A tyrosine on a helix of SAR1A, a GTP-binding protein from flowering plants (Mesangiospermae), was the most distinctive residue of the site, forming an aromatic patch with a nearby phenylalanine. The starting design, an 81-residue minibinder, laid two helices over this patch and paired its first strand with a target strand.

Target sequence: MLDAVVYLVDAYDKERFAESKKELDALLSDDSLATVPFLILGNKIDIPYAASEEELRYRMGLSNFTTGKGKVSLSESNVRPLEVFMCSIVRKMGYGEGFKWMSQYIK

Starting binder: QSPTTMLVKSNDEDNEEIVALVILLLKALKAKNRKKAVKKFLKAVKKLEEDDDEEIEAELAKYYKKYKSKKKDKKTVRLTV

Computed backbone of the complex, before any changes:
Amino acid sequence: MLDAVVYLVDAYDKERFAESKKELDALLSDDSLATVPFLILGNKIDIPYAASEEELRYRMGLSNFTTGKGKVSLSESNVRPLEVFMCSIVRKMGYGEGFKWMSQYIK
Amino acid sequence: QSPTTMLVKSNDEDNEEIVALVILLLKALKAKNRKKAVKKFLKAVKKLEEDDDEEIEAELAKYYKKYKSKKKDKKTVRLTV
């Protein structure tokens, strides 16, 4: 049993987006994960021409799939928490907000 | 009752800091006072992002080193504490 999924995508390596989408879709279709929060981290935004959040959301098939970055209760909607946060591990920016967001949904 | 577990999946070889952060979060989730431990974890992440905390970076490296010695496949990592 999992409490959460953290899915890290290299936002600069656009050639691998199709592979990343395929693997993410397999996780999203797994019934054992149906209520598990998903944190998607788009890494390497420090590199010029890395994908924007909007491009990553589109390429990963998440444009209408995310549930909001605010303090929003989802229990009434019966929707799995899922969001995209862009980050740079080497610049130490962006992932902290993602972990903060995700922590509100871990029971 | 159940062990606290998270899945980290990455197509990016530069995932060791995230793995270490997930390990720290998992330890916080198992703490006696979970809410307090998670708040402490989030404060530590904020300090790390402000790039003024060598002590936190050393602690993260310690946890990742322990993890790396046990696992070779970094693309998909199931973490339990």

All structures, and all gains, losses and unchanged outcomes, were estimated by computation rather than measured. Each candidate was made by editing the baseline, the best binder so far, and only advantageous candidates were carried forward.

The first candidate was N11T/K70E. Loop residue Asn11 hydrogen-bonded to the target's Leu8 backbone and Ser20, while Lys70 in the third helix had no lasting contact. The pair was predicted to be tolerated. Thr11 kept both bonds and added one from its backbone to target Arg16, suggesting that either small polar residue suited the loop.

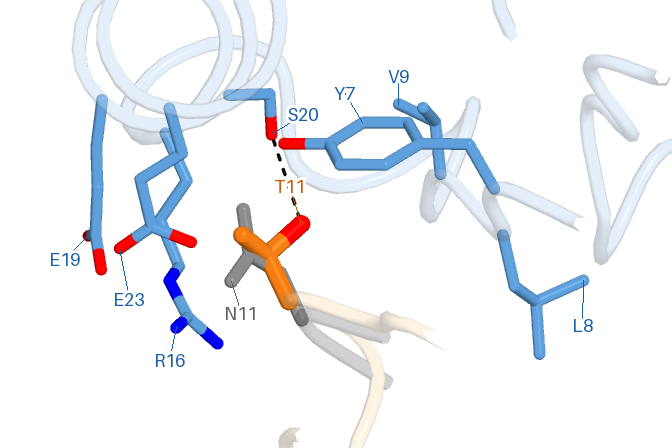
N11T near target Leu8, Arg16 and Ser20, with the old side chain gray, the new one orange and target residues blue. Each close-up shows one of several predicted models, with close polar atoms joined by dashes; the text goes by what most predictions agree on, which may be fewer bonds.

F41I replaced a second-helix phenylalanine that rested against target Phe99. The edit was predicted to be damaging. Ile41 made no persistent contact, probably because its shorter, branched side chain could not reach as far as the ring.

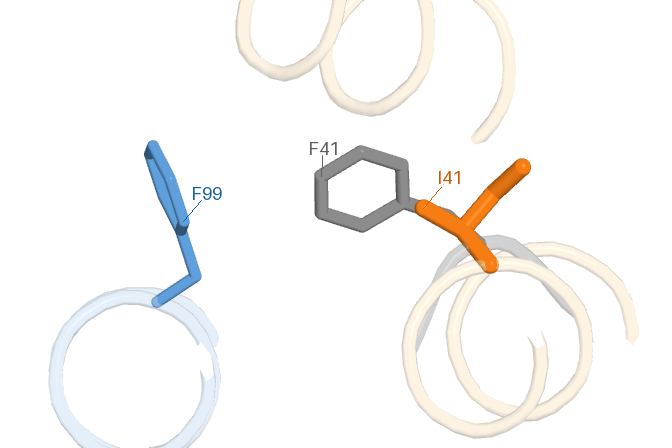
F41I beside target Phe99.

In M6I/E50K, first-strand Met6 had touched target Ala4 and Met102, whereas second-helix Glu50 had no stable partner. Predicted to be advantageous, this candidate became the baseline. Ile6 touched only Ala4, Lys50 remained unengaged, and binder Asn11 and Arg34 gained hydrogen bonds to the target backbone. Isoleucine's preference for strands may have helped, although neither edit was tested alone.

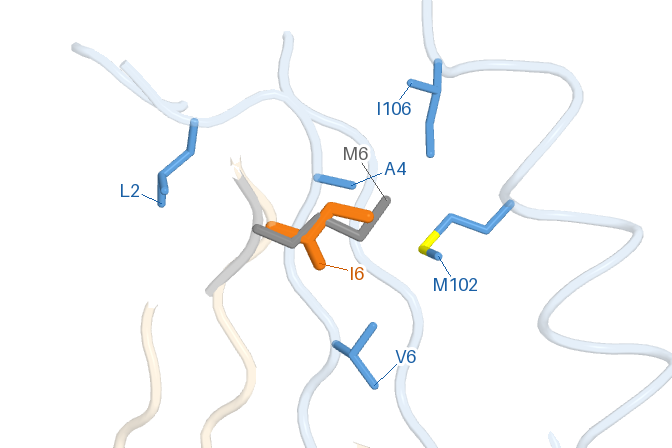
M6I with target Ala4 and Met102.

T4K altered a first-strand threonine lying against target Asp3. It was predicted to be advantageous and was kept. Lys4 preserved that contact and hydrogen-bonded to the backbone of target Lys107. A long, positive side chain plausibly suited a position near both an aspartate and the end of the target chain.

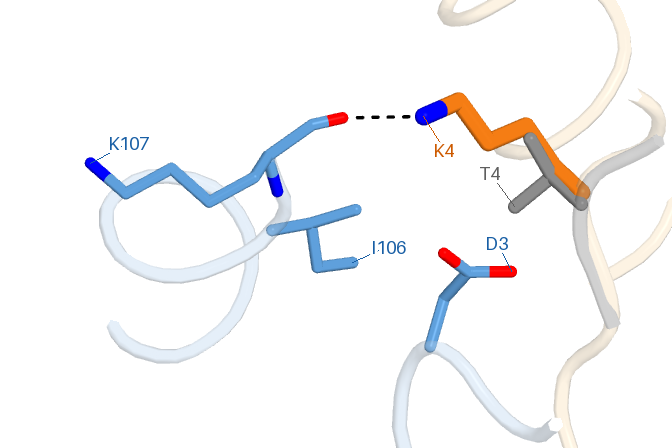
T4K with target Asp3 and Lys107.

E13D shortened a loop glutamate that hydrogen-bonded to target Asn43 and sat near the similarly charged Asp10. The predicted effect was neutral. Asp13 gave up both interactions, so relief from repulsion may have offset the lost bond.

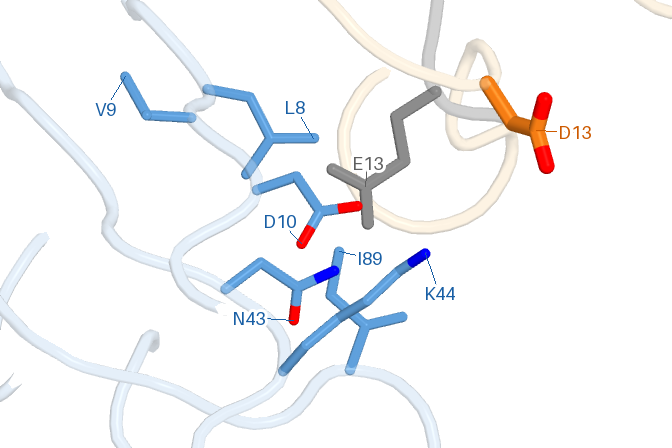
E13D near target Asp10, Asn43 and Lys44.

I6L/E17R changed Ile6, which touched target Ala4, and first-helix Glu17, which touched target Ile89 and hydrogen-bonded to Tyr95. The combination was predicted to be tolerated. Leu6 also reached target Met102, while Arg17 lay against Ile89, Lys92 and Tyr95. The added packing may have been balanced by repulsion from target Lys92.

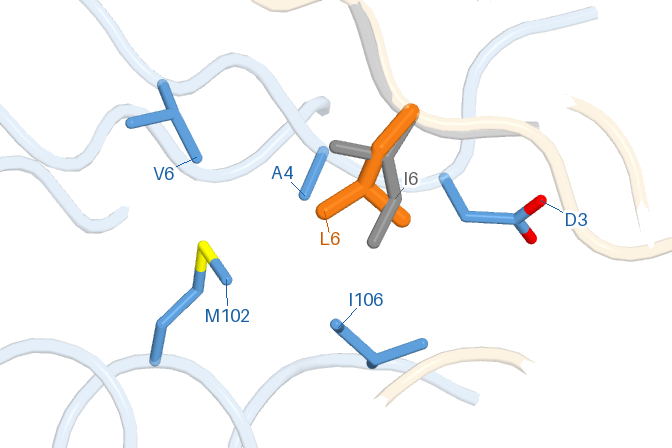
I6L with target Ala4 and Met102.

N15T/K75R involved first-helix Asn15, which grazed target Leu8, and loop residue Lys75, which formed salt bridges with target Glu19 and Glu23 near Arg16. Essentially no change was predicted. Both replacements reproduced the old contacts, consistent with either positive residue serving the acidic pair.

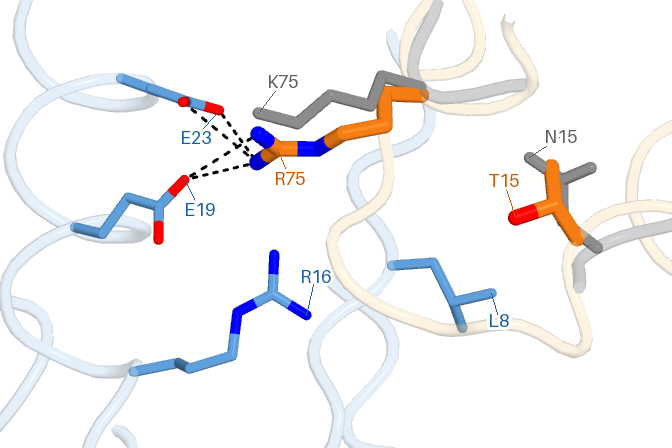
N15T/K75R with target Leu8, Arg16, Glu19 and Glu23.

D52G removed a loop side chain that had no regular contact with the target. The edit was predicted to be advantageous and entered the baseline. Gly52 made no contact either, but the salt bridge to target Lys92 passed from binder Glu57 to Glu17. Glycine may have let the loop settle differently, though the contacts did not clearly explain the gain.

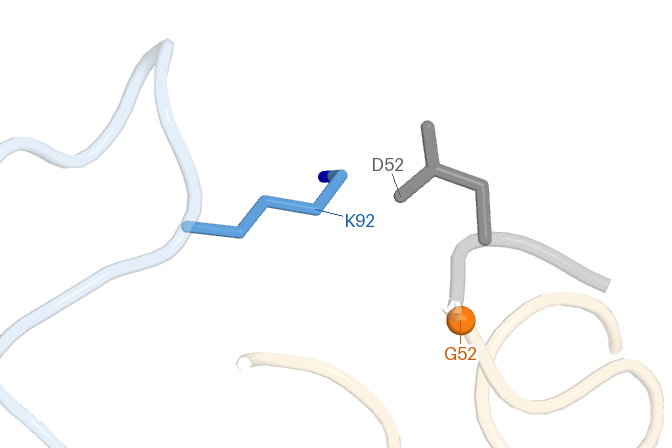
D52G and target Lys92.

In D14Q/N15K/K47R, loop residue Asp14 had brushed target Leu8 and Ile89, Asn15 had brushed Leu8, and second-helix Lys47 had no steady partner. Together the edits were predicted to be advantageous, and all were retained. Gln14 hydrogen-bonded to target Asn43 and packed against Ile89, while the other two gained nothing directly. Binder Glu13 acquired a salt bridge to target Lys44, although binder Lys9 lost its own to Glu23. Trading a charge for a longer amide in this acidic loop was a plausible cause, but was not isolated.

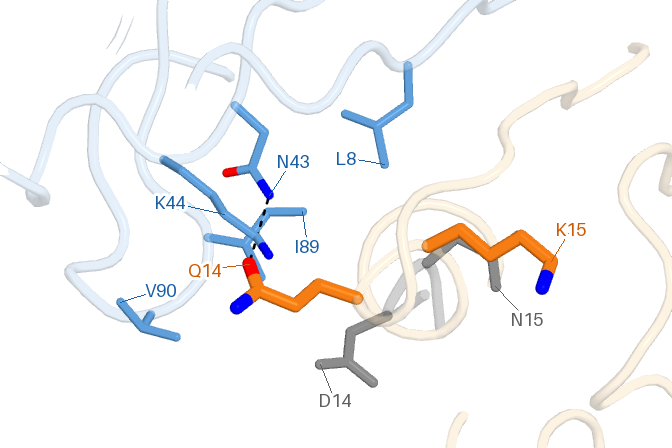
D14Q/N15K with target Leu8, Asn43 and Ile89.

V38R lengthened a second-helix residue that only skimmed target Ser103. This was predicted to be damaging. Arg38 lay against Ser103 and bonded to the backbone of target Ile106, while binder Arg34 lost its bond there. The two arginines may have competed, crowding positive charge together.

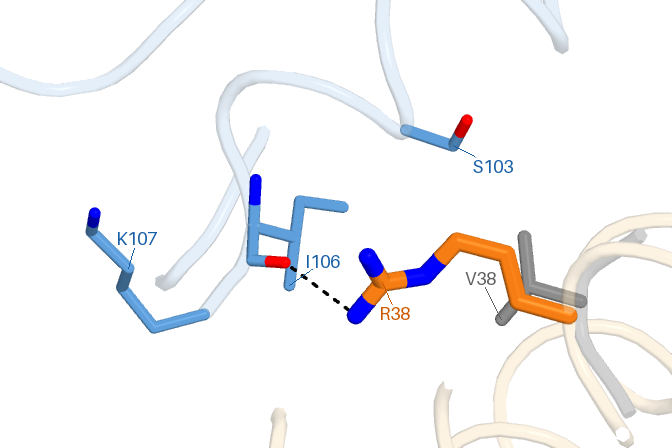
V38R with target Ser103, Ile106 and Lys107.

N11Q/L48I/K75R changed Asn11, now resting on target Arg16, second-helix Leu48, on target Lys92, and the salt-bridging Lys75. The set was predicted to be damaging. Gln11 added hydrogen bonds to target Glu19 and Glu23, and the other two kept their partners, but binder Ser10 lost its bond to target Leu8, and binder Ile18 its packing there. Because K75R had been tolerated earlier, a loop disturbed by glutamine or a helix less suited to isoleucine seemed likelier causes.

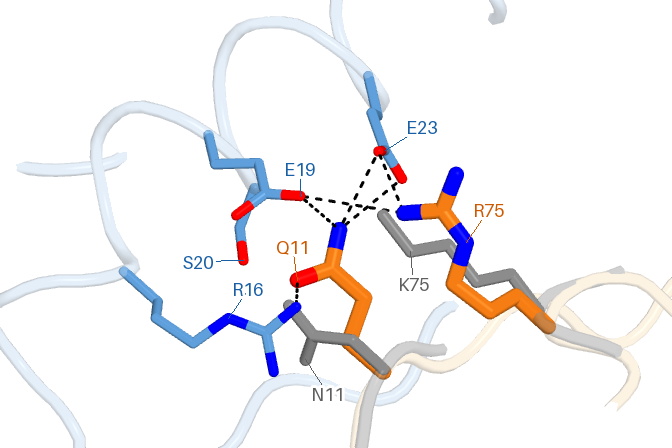
N11Q/K75R with target Arg16, Glu19 and Glu23.

S10Q/E49S replaced loop residue Ser10, bonded to the target's Leu8 backbone, and second-helix Glu49, bonded to the backbone of target Gly94, Tyr95 and Gly96. A damaging effect was predicted. All these bonds disappeared, leaving Gln10 against Leu8 and Ser49 against Lys92. Glutamate suits the exposed backbone amides at the start of a helix, which serine was probably too short to reach, though either edit could have contributed.

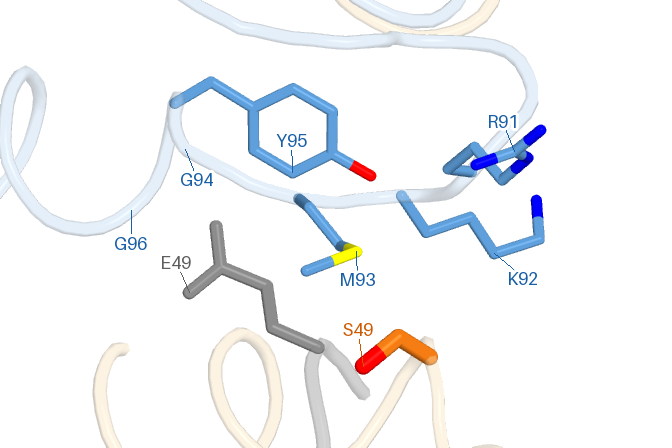
E49S with target Lys92, Gly94, Tyr95 and Gly96.

L42A trimmed a second-helix leucine seated on target Phe99 and Lys100. It was predicted to be damaging. Ala42 reached neither, and binder Glu49 lost part of its hold on target Gly94 and Tyr95. The leucine's bulk probably both covered hydrophobic surface and positioned the helix.

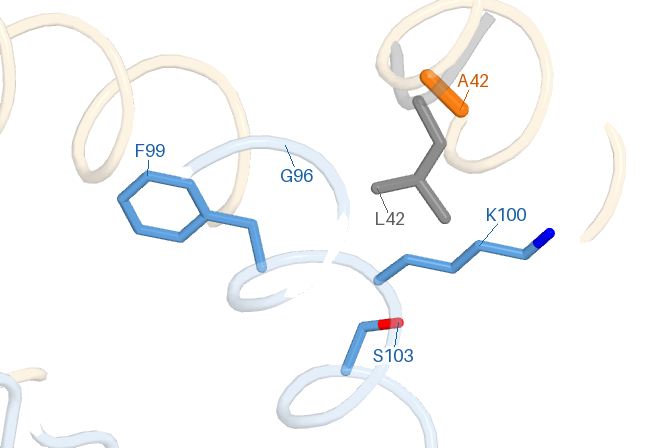
L42A with target Phe99 and Lys100.

L21Y enlarged a first-helix leucine that contacted target Tyr95 and Phe99. The larger residue was predicted to be tolerated. Tyr21 kept both contacts and hydrogen-bonded to Tyr95, but binder Glu49 lost its bond to that residue's backbone, perhaps cancelling the benefit.

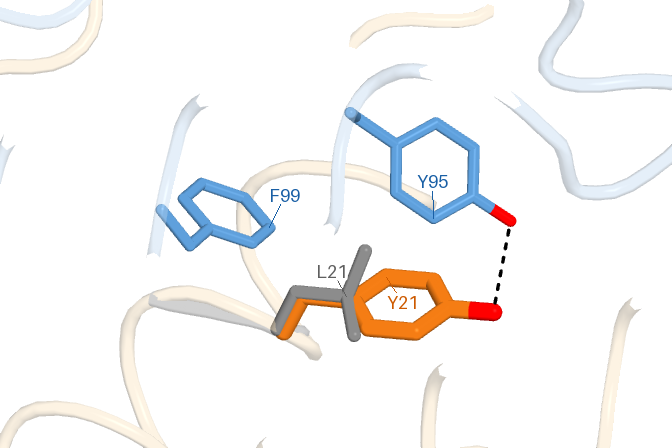
L21Y with target Tyr95 and Phe99.

In E17R/L42F/R78Q, Glu17 had engaged target Ile89 and Lys92, Leu42 target Phe99 and Lys100, and second-strand Arg78 target Leu2. The predicted outcome was neutral. Phe42 kept the leucine's partners and added target Ser103, while Gln78 stayed on Leu2. Arg17 bonded to target Tyr95, and binder Glu57 took over the Lys92 salt bridge. Position 42 thus appeared to accept another large hydrophobic residue.

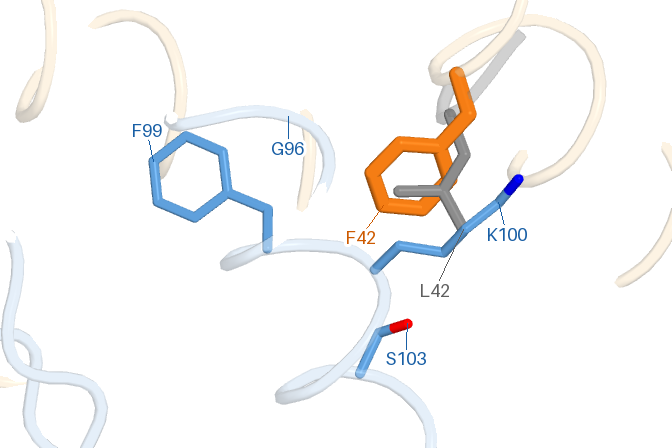
L42F with target Phe99, Lys100 and Ser103.

L25S/K46A/L48R altered first-helix Leu25, at the fringe of target Phe99 and Met102, second-helix Lys46, without a stable contact, and Leu48, on target Lys92. These edits were predicted to be tolerated. Ser25 and Ala46 remained peripheral, while Arg48 stayed against Lys92 despite their like charges and bonded to target Tyr95. Binder Glu49 lost the same contacts as with L42A, so their loss was apparently bearable when others formed.

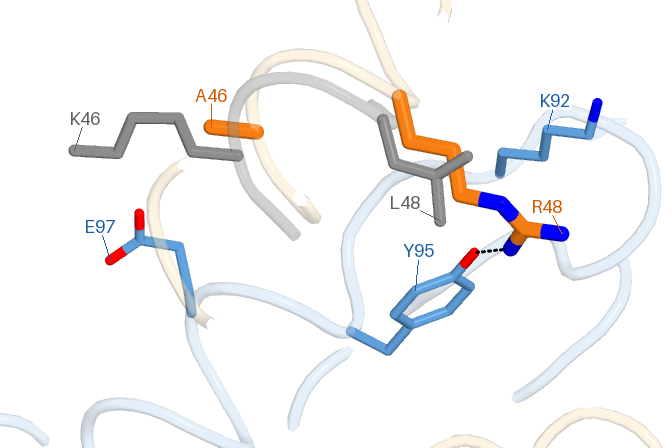
K46A/L48R near target Lys92, Tyr95 and Glu97.

The best design was the ninth candidate, which carried T4K/M6I/D14Q/N15K/K47R/E50K/D52G and was predicted to be far better than the start, with a confidently modelled interface.

Final binder: QSPKTILVKSNDEQKEEIVALVILLLKALKAKNRKKAVKKFLKAVKRLEKDGDEEIEAELAKYYKKYKSKKKDKKTVRLTV

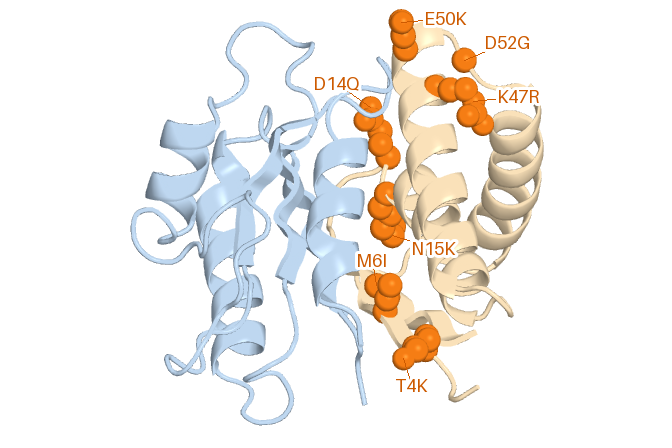
The final complex, with the target pale blue, the binder pale orange and side chains that differ from the start as orange spheres.

Overall, the predictions favored a binder strand whose residues 5, 7 and 9 paired with the target backbone from Asp3 to Leu8, with lysine at position 4 and isoleucine or leucine at 6. In the following loop they favored small polar residues at 10 and 11 and, as part of a combined edit, glutamine at 14 beside target Asn43. Either lysine or arginine at 75 suited target Glu19 and Glu23.

Over target Tyr95 and Phe99, the favored binder placed bulky hydrophobic side chains at 21 and 42 and kept phenylalanine at 41, although that ring's contact came and went. Glutamate at 49 met the start of the target helix, with glycine at 52 in the loop beyond. The predictions disfavored shrinking 41 or 42, placing arginine at 38, and combinations that lengthened 10 or 11 or shortened 49. Added hydrogen bonds often brought no predicted benefit when existing contacts were lost in exchange.